The target was a bacterial protein tyrosine phosphatase.

Target sequence: MQDKIKVLFICHGNICRSPMSEYLLKDLVEKQNLTSHFEIASAATSSEEIWNGTGNPIYPPAQAELRKHGIGKTAYTNFSKKRARQVTKEDYGYYDYLLCADANNIKNTIRITGPDVDGKIKLLLDFATDPKRKGKSISDPWYSGRFDETYRDVVSGCEGLLAYLKETGQI

Starting binder sequence: MYEELRKKTKELVEKSKNLSDEEVKEELYEILKEVYKAAGKPPPFSKEEVLNSKHKKDYALYILEFMLDEFYEEFQEKKIKQ

Folding the sequences together gives this model.
């Protein structure tokens, strides 16, 4: 039966923060032999990175940061075919967790999906293990250029999510 | 057709080191238009939308190269199946 936990990471363009989150969580669950428990994806609140029905690839510096940490070397974590896509209204019913990079992403997700009646839409860093990061936004490397800082934010959020899911008996 | 567009794109990538984002976007639009024409699709943006975008030139060029590689691979796959 379906015991998969369905996680959708969301940012503005689906080319930096949300794909980094997607593939980092995939790497973590694979290393823990938990792949059968998860369905993991990412999407954008904006359509700007989707050109005539074709989504743009992950921004190369974000790809480089993932590879720097050994992510992307397995079939499960291969991000070479990842394309930007936009959040849909149907995503709300399908995913168990809609995890946004910042508060604007939350607002814009709700604009697309409607009210968060089930409490599924949160910041990724609501789960962060680092007290300085808990409840904060993931730094936006498109503007800062600091992909290493974004990576550390995403690690804290994804590790915290896994800890939460284990502690609550969901995995 | 795709080989000519790839050559034009590589030339633009090299030139772009000495061009502004706006200058790159001007030339990129002309190549992008030809790419969509070769794919049998209308361009998704007007020239003005491309020139006014906030895309960095390096990502805009990367996207163009990525699209050309994908269209080329699809073209070769169809020829092999024929």
């Amino acid at each position: 039966m379906q015991d998969k936990i369905k996680v959708l990471f969301i940012c503005h363009g689906n080319i930096c923060r949300s794909p980094m989150s997607e593939y980092l969580l995939k790497d973590l669950v694979e290393k823990q032999n938990l792949t059968s428990h998860f369905e993991i994806a990412s999407a954008a609140t904006s359509s700007e990175e989707i050109w005539n029905g074709t989504g743009n690839p992950i921004y190369p510096p974000a790809q480089a940061e993932l590879r720097k940490h050994g992510i992307g070397k397995t079939a499960y974590t291969n991000f070479s075919k990842k394309r930007a896509r936009q959040v849909t209204k149907e995503d709300y019913g399908y995913y168990d967790y809609l995890l946004c990079a910042d508060a604007n992403n939350i607002k814009n997700t709700i604009r697309i999906t409607g009210p968060d009646v089930d409490g599924k839409i949160k910041l990724l860093l609501d789960f962060a293990t680092d007290p300085k990061r808990k409840g904060k936004s993931i730094s936006d490397p498109w503007y800062s250029g600091r992909f290493d800082e974004t990576y550390r934010d995403v690690v804290s959020g994804c590790e915290g999510l896994l800890a939460y899911l284990k502690e609550t008996g969901q995995i | 057709m795709y080989e000519e567009l790839r050559k034009k794109t590589k030339e633009l990538v090299e030139k772009s080191k000495n061009l502004s984002d706006e200058e790159v976007k001007e030339e990129l639009y002309e190549i992008l238009k030809e790419v969509y024409k070769a794919a049998g699709k209308p361009p998704p943006f007007s020239k003005e939308e491309v020139l006014n975008s906030k895309h960095k030139k390096d990502y805009a060029l990367y996207i163009l190269e990525f699209m050309l590689d994908e269209f080329y691979e699809e073209f070769q796959e169809k020829k092999i199946k024929q």

Every structure and binding outcome described here was predicted by computation, and none was measured.

The first mutant carried Y62N, in the binder's fourth helix. With this replacement, binding to the target was predicted to be poorer. Neither the starting design nor the mutant settled into a reliable position on the target, so no contacts could account for the effect of trading an aromatic ring for a small amide. The starting design remained the template, the best design so far and the one on which the next mutant was built.

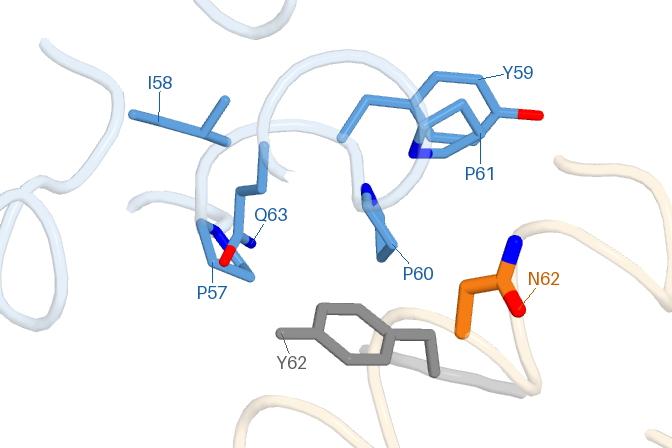
Y62N near target Pro57, Tyr59, Pro60 and Gln63, with the old side chain in gray, the new one in orange and the target's residues in blue. Only one of the repeated predictions is pictured each time, with dashes for its possible hydrogen bonds; some don't hold up in repeat predictions, and the text doesn't count them.

Under L28Q, in the second helix, predicted binding was far better. With Leu28 the binder had no well-defined placement; with Gln28 it had one, although the glutamine itself only grazed target Trp51. So light a contact hardly explained so large a gain, and the polar side chain may have acted indirectly, on how the binder's helices sat together. This mutant became the template.

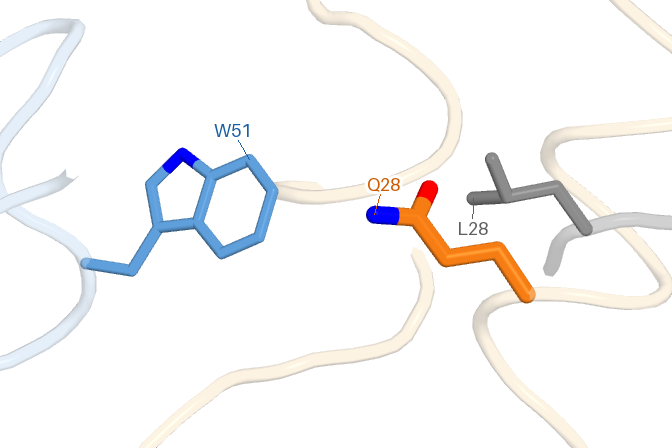
L28Q beside target Trp51.

Applied to the new template, the loop replacement P44K was binding-neutral in the prediction. Pro44 had made a backbone hydrogen bond to target Asn52, whereas Lys44 packed against that residue. Elsewhere, binder His55 came to rest on target Trp142 and binder Met67 on target Thr54. The new packing may simply have offset the lost bond. Pro44 was kept.

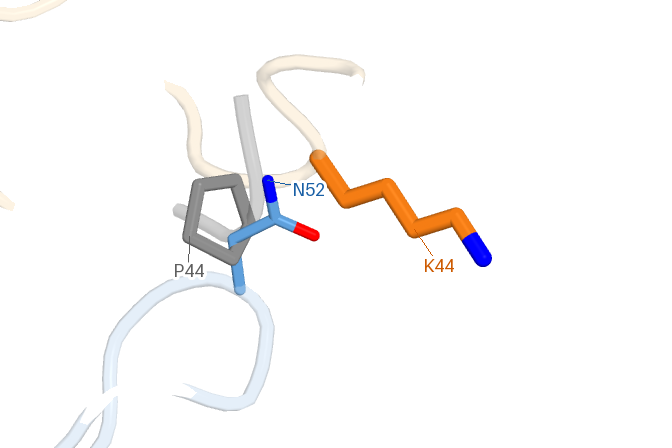
P44K beside target Asn52, with the old binder laid onto the new pose.

With Y59W in the fourth helix, binding was expected to be far poorer. Binder Tyr59 had packed against target Ile15, Tyr59 and Pro60 and hydrogen-bonded to the backbone of target Pro57. With tryptophan, the complex could no longer be modelled with confidence. The larger ring system, lacking the hydroxyl, probably could not reproduce that combination of fit and hydrogen bonding. The template stood.

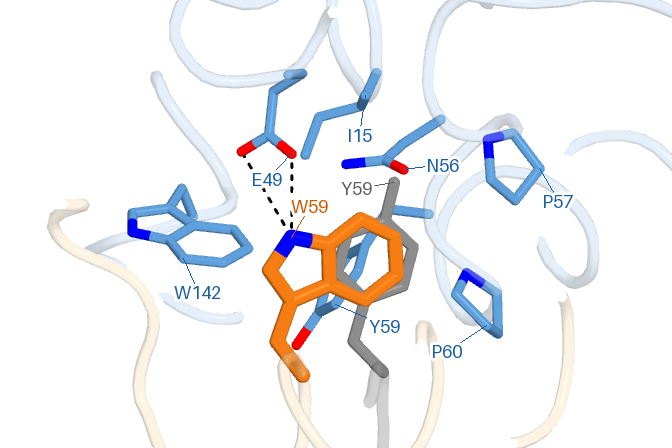
Y59W among target residues including Ile15, Pro57, Tyr59, Pro60 and Trp142.

Under P43F, in a binder loop, computed binding was better. Neither Pro43 nor Phe43 held a steady contact with the target, but two appeared elsewhere: binder Phe45 packed against target Thr54, and binder Asp58 hydrogen-bonded to target Tyr59. Removing the proline's backbone constraint, or adding a ring, may have let the loop and the nearby helix settle differently. P43F joined L28Q in the template.

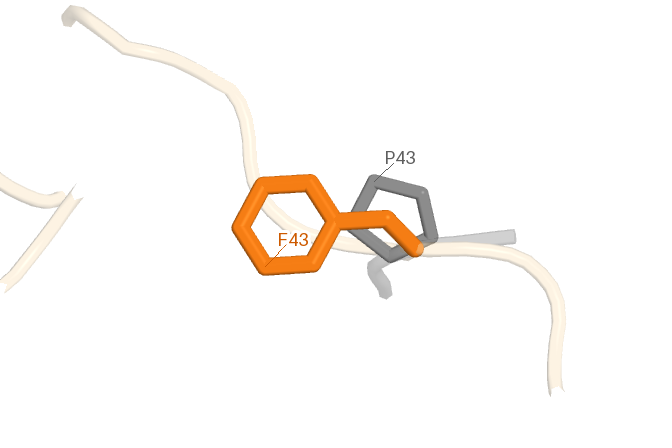
P43F, with no target residue close enough to be drawn.

Applied to this template, D58I was predicted to disfavor binding strongly. Asp58, in the fourth helix, had supplied the newly formed hydrogen bond to target Tyr59, and the isoleucine mutant had no dependable binding position. A carboxylate is a good partner for a tyrosine hydroxyl, and a branched hydrocarbon offers it no bond, which probably contributed to the loss. Asp58 stayed.

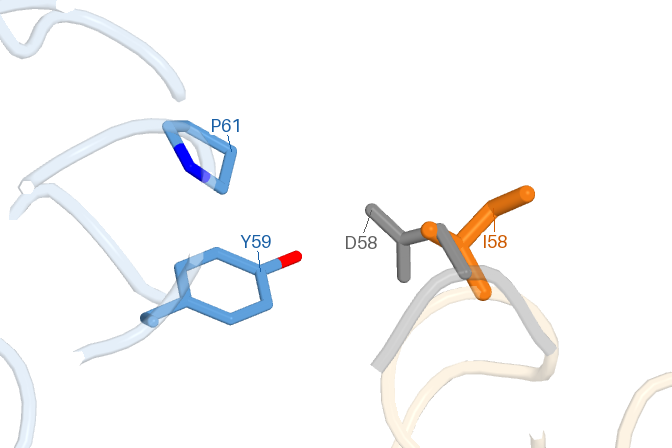
D58I near target Tyr59 and Pro61.

When E70L was made, farther along the same helix, the modelled binding was poorer. Binder Glu70 had formed a salt bridge with target Arg83, while Leu70 only brushed the arginine. The likely cost was a positive charge left without its partner. The replacement was not carried forward.

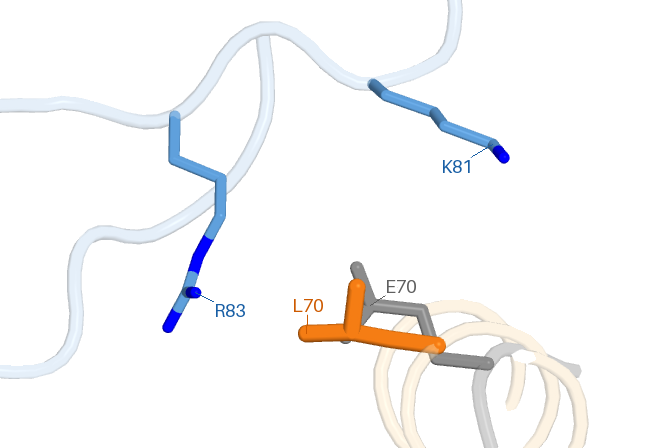
E70L near target Lys81 and Arg83.

Under the loop replacement S53I, predicted binding was far worse. Ser53 had made only slight contact with target Trp51; Ile53 packed against it, and binder Lys56 gained packing on target Trp142 and a hydrogen bond to its backbone. However, binder Glu49 came away from Trp51, binder Phe45 left target Thr54, and binder Pro44 exchanged its backbone hydrogen bond to target Asn52 for packing. The bulkier side chain seemed to have won its place on Trp51 by disturbing its neighbors. Ser53 was retained.

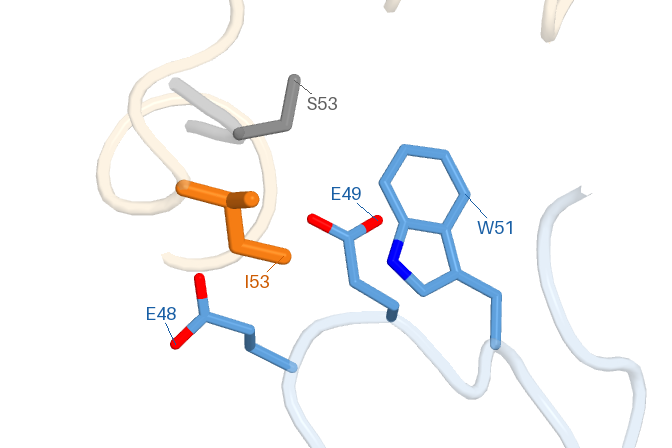
S53I near target Glu48, Glu49 and Trp51.

Applied to the same template, I63L disfavored binding in the model. In the fourth helix, Ile63 and Leu63 packed against the same target residues, Trp51, Asn56 and Pro57. The differences lay farther along, where binder Phe66 lost its packing on target Lys81 and binder Glu73 lost its salt bridge to that lysine. Moving the side chain's branch point may have shifted the helix a little. The template kept Ile63.

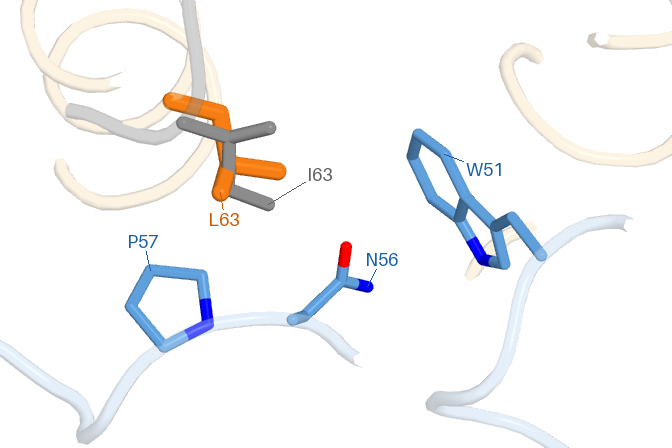
I63L among target Trp51, Asn56 and Pro57.

With E70F, binding was predicted to be far poorer. Phe70 packed against target Arg83 in place of the glutamate's salt bridge. Aromatic rings can interact well with arginine, yet this mutant fared worse than the leucine one, which had scarcely reached it. Together they suggested that the negative charge mattered here and that nonpolar contact was no substitute. Glu70 stayed.

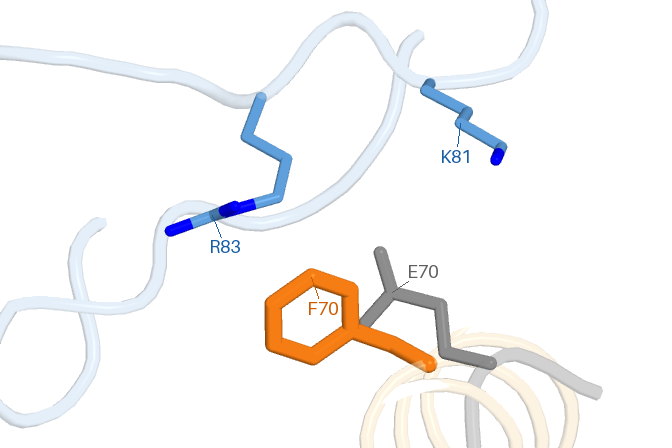
E70F near target Lys81 and Arg83.

Under Y62F/E73L, both in the fourth helix, computed binding was worse. Phe62 preserved the tyrosine's packing on target Pro57 and Pro60 but, without the hydroxyl, lost the hydrogen bond to target Gln63. Leu73 had no lasting contact with the target, where Glu73 had formed a salt bridge with Lys81. Each replacement removed a polar interaction, so the decline could not be assigned to either alone. Neither was kept.

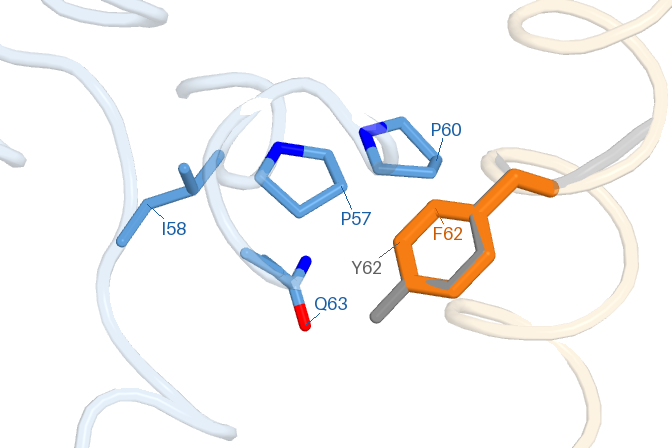
Y62F near target Pro57, Ile58, Pro60 and Gln63.

Applied together, V50G/I63F strongly disfavored predicted binding. Binder Val50, in the third helix, had packed against target Trp51, and binder Ile63 against Trp51, Asn56 and Pro57. The mutant could not be placed reliably on the target. Glycine removes packing and tends to weaken a helix, while phenylalanine may have been too large for a site where even leucine did worse. Either or both could have been responsible, and the template was unchanged.

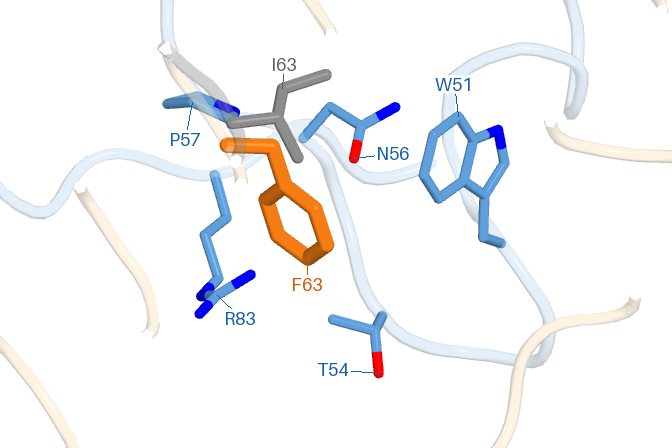
I63F near target Trp51, Asn56 and Pro57, with the mutant laid onto the earlier design's pose.

When Y62T was made, binding was expected to be far poorer. Binder Tyr62 had lain against target Pro57 and Pro60 and hydrogen-bonded to target Gln63; with threonine, no trustworthy complex emerged. Threonine has a hydroxyl, but is probably too short to reach the glutamine or cover the prolines. Since asparagine had also done worse, and the mutant containing Phe62 had kept the proline packing, the ring appeared to be important. Tyr62 remained.

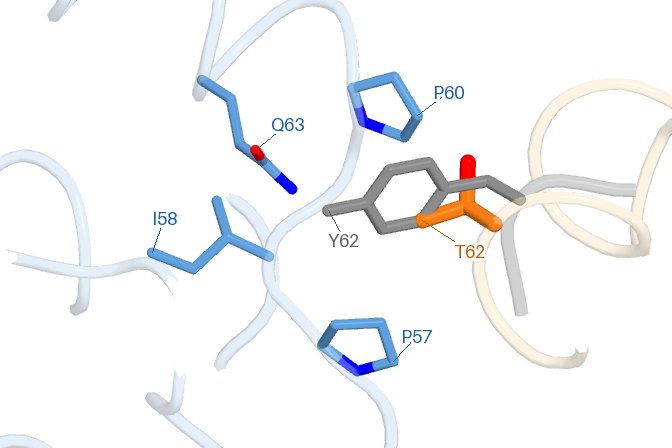
Y62T near target Pro57, Ile58, Pro60 and Gln63.

Under S53A/Y59R, modelled binding was far worse, and the binder's position became uncertain. Ser53 had only skimmed target Trp51, whereas binder Tyr59 in this template packed against target Ile15, Tyr59, Pro60 and Trp142 and bonded to the Pro57 backbone. A flexible, charged arginine seemed ill suited to that largely nonpolar site, in keeping with the sensitivity seen with Y59W. Still, S53A was not tried alone and could have contributed. Both replacements were dropped.

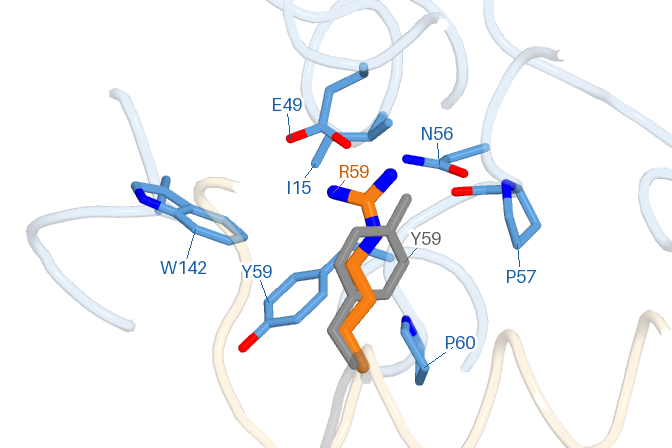
Y59R near target Ile15, Pro57, Tyr59, Pro60 and Trp142, with the mutant laid onto the earlier design's pose.

Applied to the template, K56Y/M67H was predicted to favor binding. In the loop, Lys56 had held no steady target contact, while Tyr56 packed against target Trp142 and hydrogen-bonded to its backbone. In the fourth helix, Met67 had lightly touched target Thr54, Asn56 and Arg83, and His67 still brushed Thr54 and Arg83. Binder Phe66 lost its packing on target Lys81, so that contact was apparently dispensable. The new aromatic contact was a plausible source of the gain, but the two replacements were never separated. Both were carried forward.

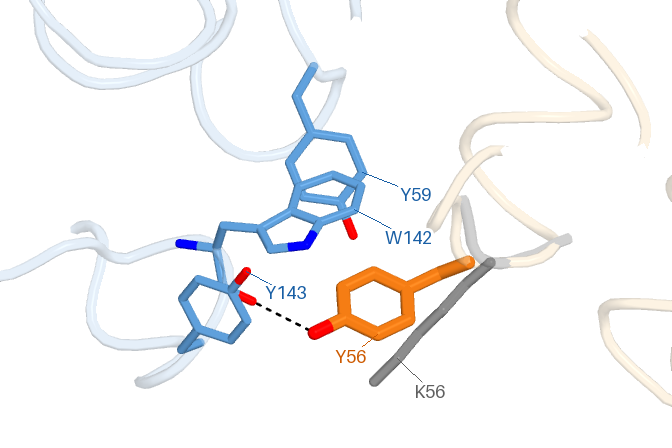
K56Y near target Tyr59, Trp142 and Tyr143.

That mutant, L28Q/P43F/K56Y/M67H relative to the start, was the best design overall. It was predicted to bind far better than the starting design, and its interface was modelled with confidence.

Final binder sequence: MYEELRKKTKELVEKSKNLSDEEVKEEQYEILKEVYKAAGKPFPFSKEEVLNSKHYKDYALYILEFHLDEFYEEFQEKKIKQ

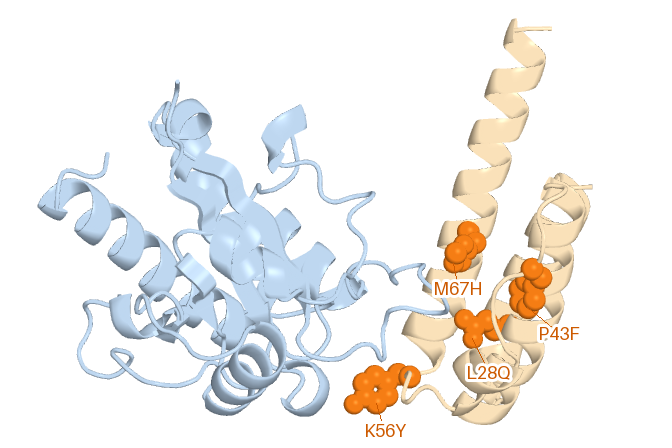
The whole final complex, with the target in pale blue, the binder in pale orange and the side chains that differ from the start as orange spheres.

For this target, the predictions favored an interface built on the binder's fourth helix, with rings and hydrogen-bonding groups working together. Binder Tyr59 packed against target Ile15, Pro57, Tyr59, Pro60 and Trp142 and bonded to the Pro57 backbone, while binder Tyr62 covered the two prolines and bonded to target Gln63. Binder Ile63 fitted against target Trp51, Asn56 and Pro57, and binder Phe66 lay on Pro57 and Arg83. Acidic side chains were preferred at binder positions 58 and 70, facing target Tyr59 and Arg83 respectively.

Outside that helix, binder Phe45, Glu49, Val50 and His55 gathered around target Trp51, with hydrogen bonds from binder Pro44 and Glu49 to target Asn52 and from His55 to target Glu49. Binder Tyr56, introduced together with His67, reached target Trp142. Gln28 and Phe43 were also favored, apparently for indirect reasons.

The predictions argued against hydrophobic replacements for binder Asp58 or Glu70, tryptophan at position 59, small polar residues at 62, a bulky branched residue at 53, and even leucine at 63. Added nonpolar contact was not favored where it cost a salt bridge or displaced neighboring contacts.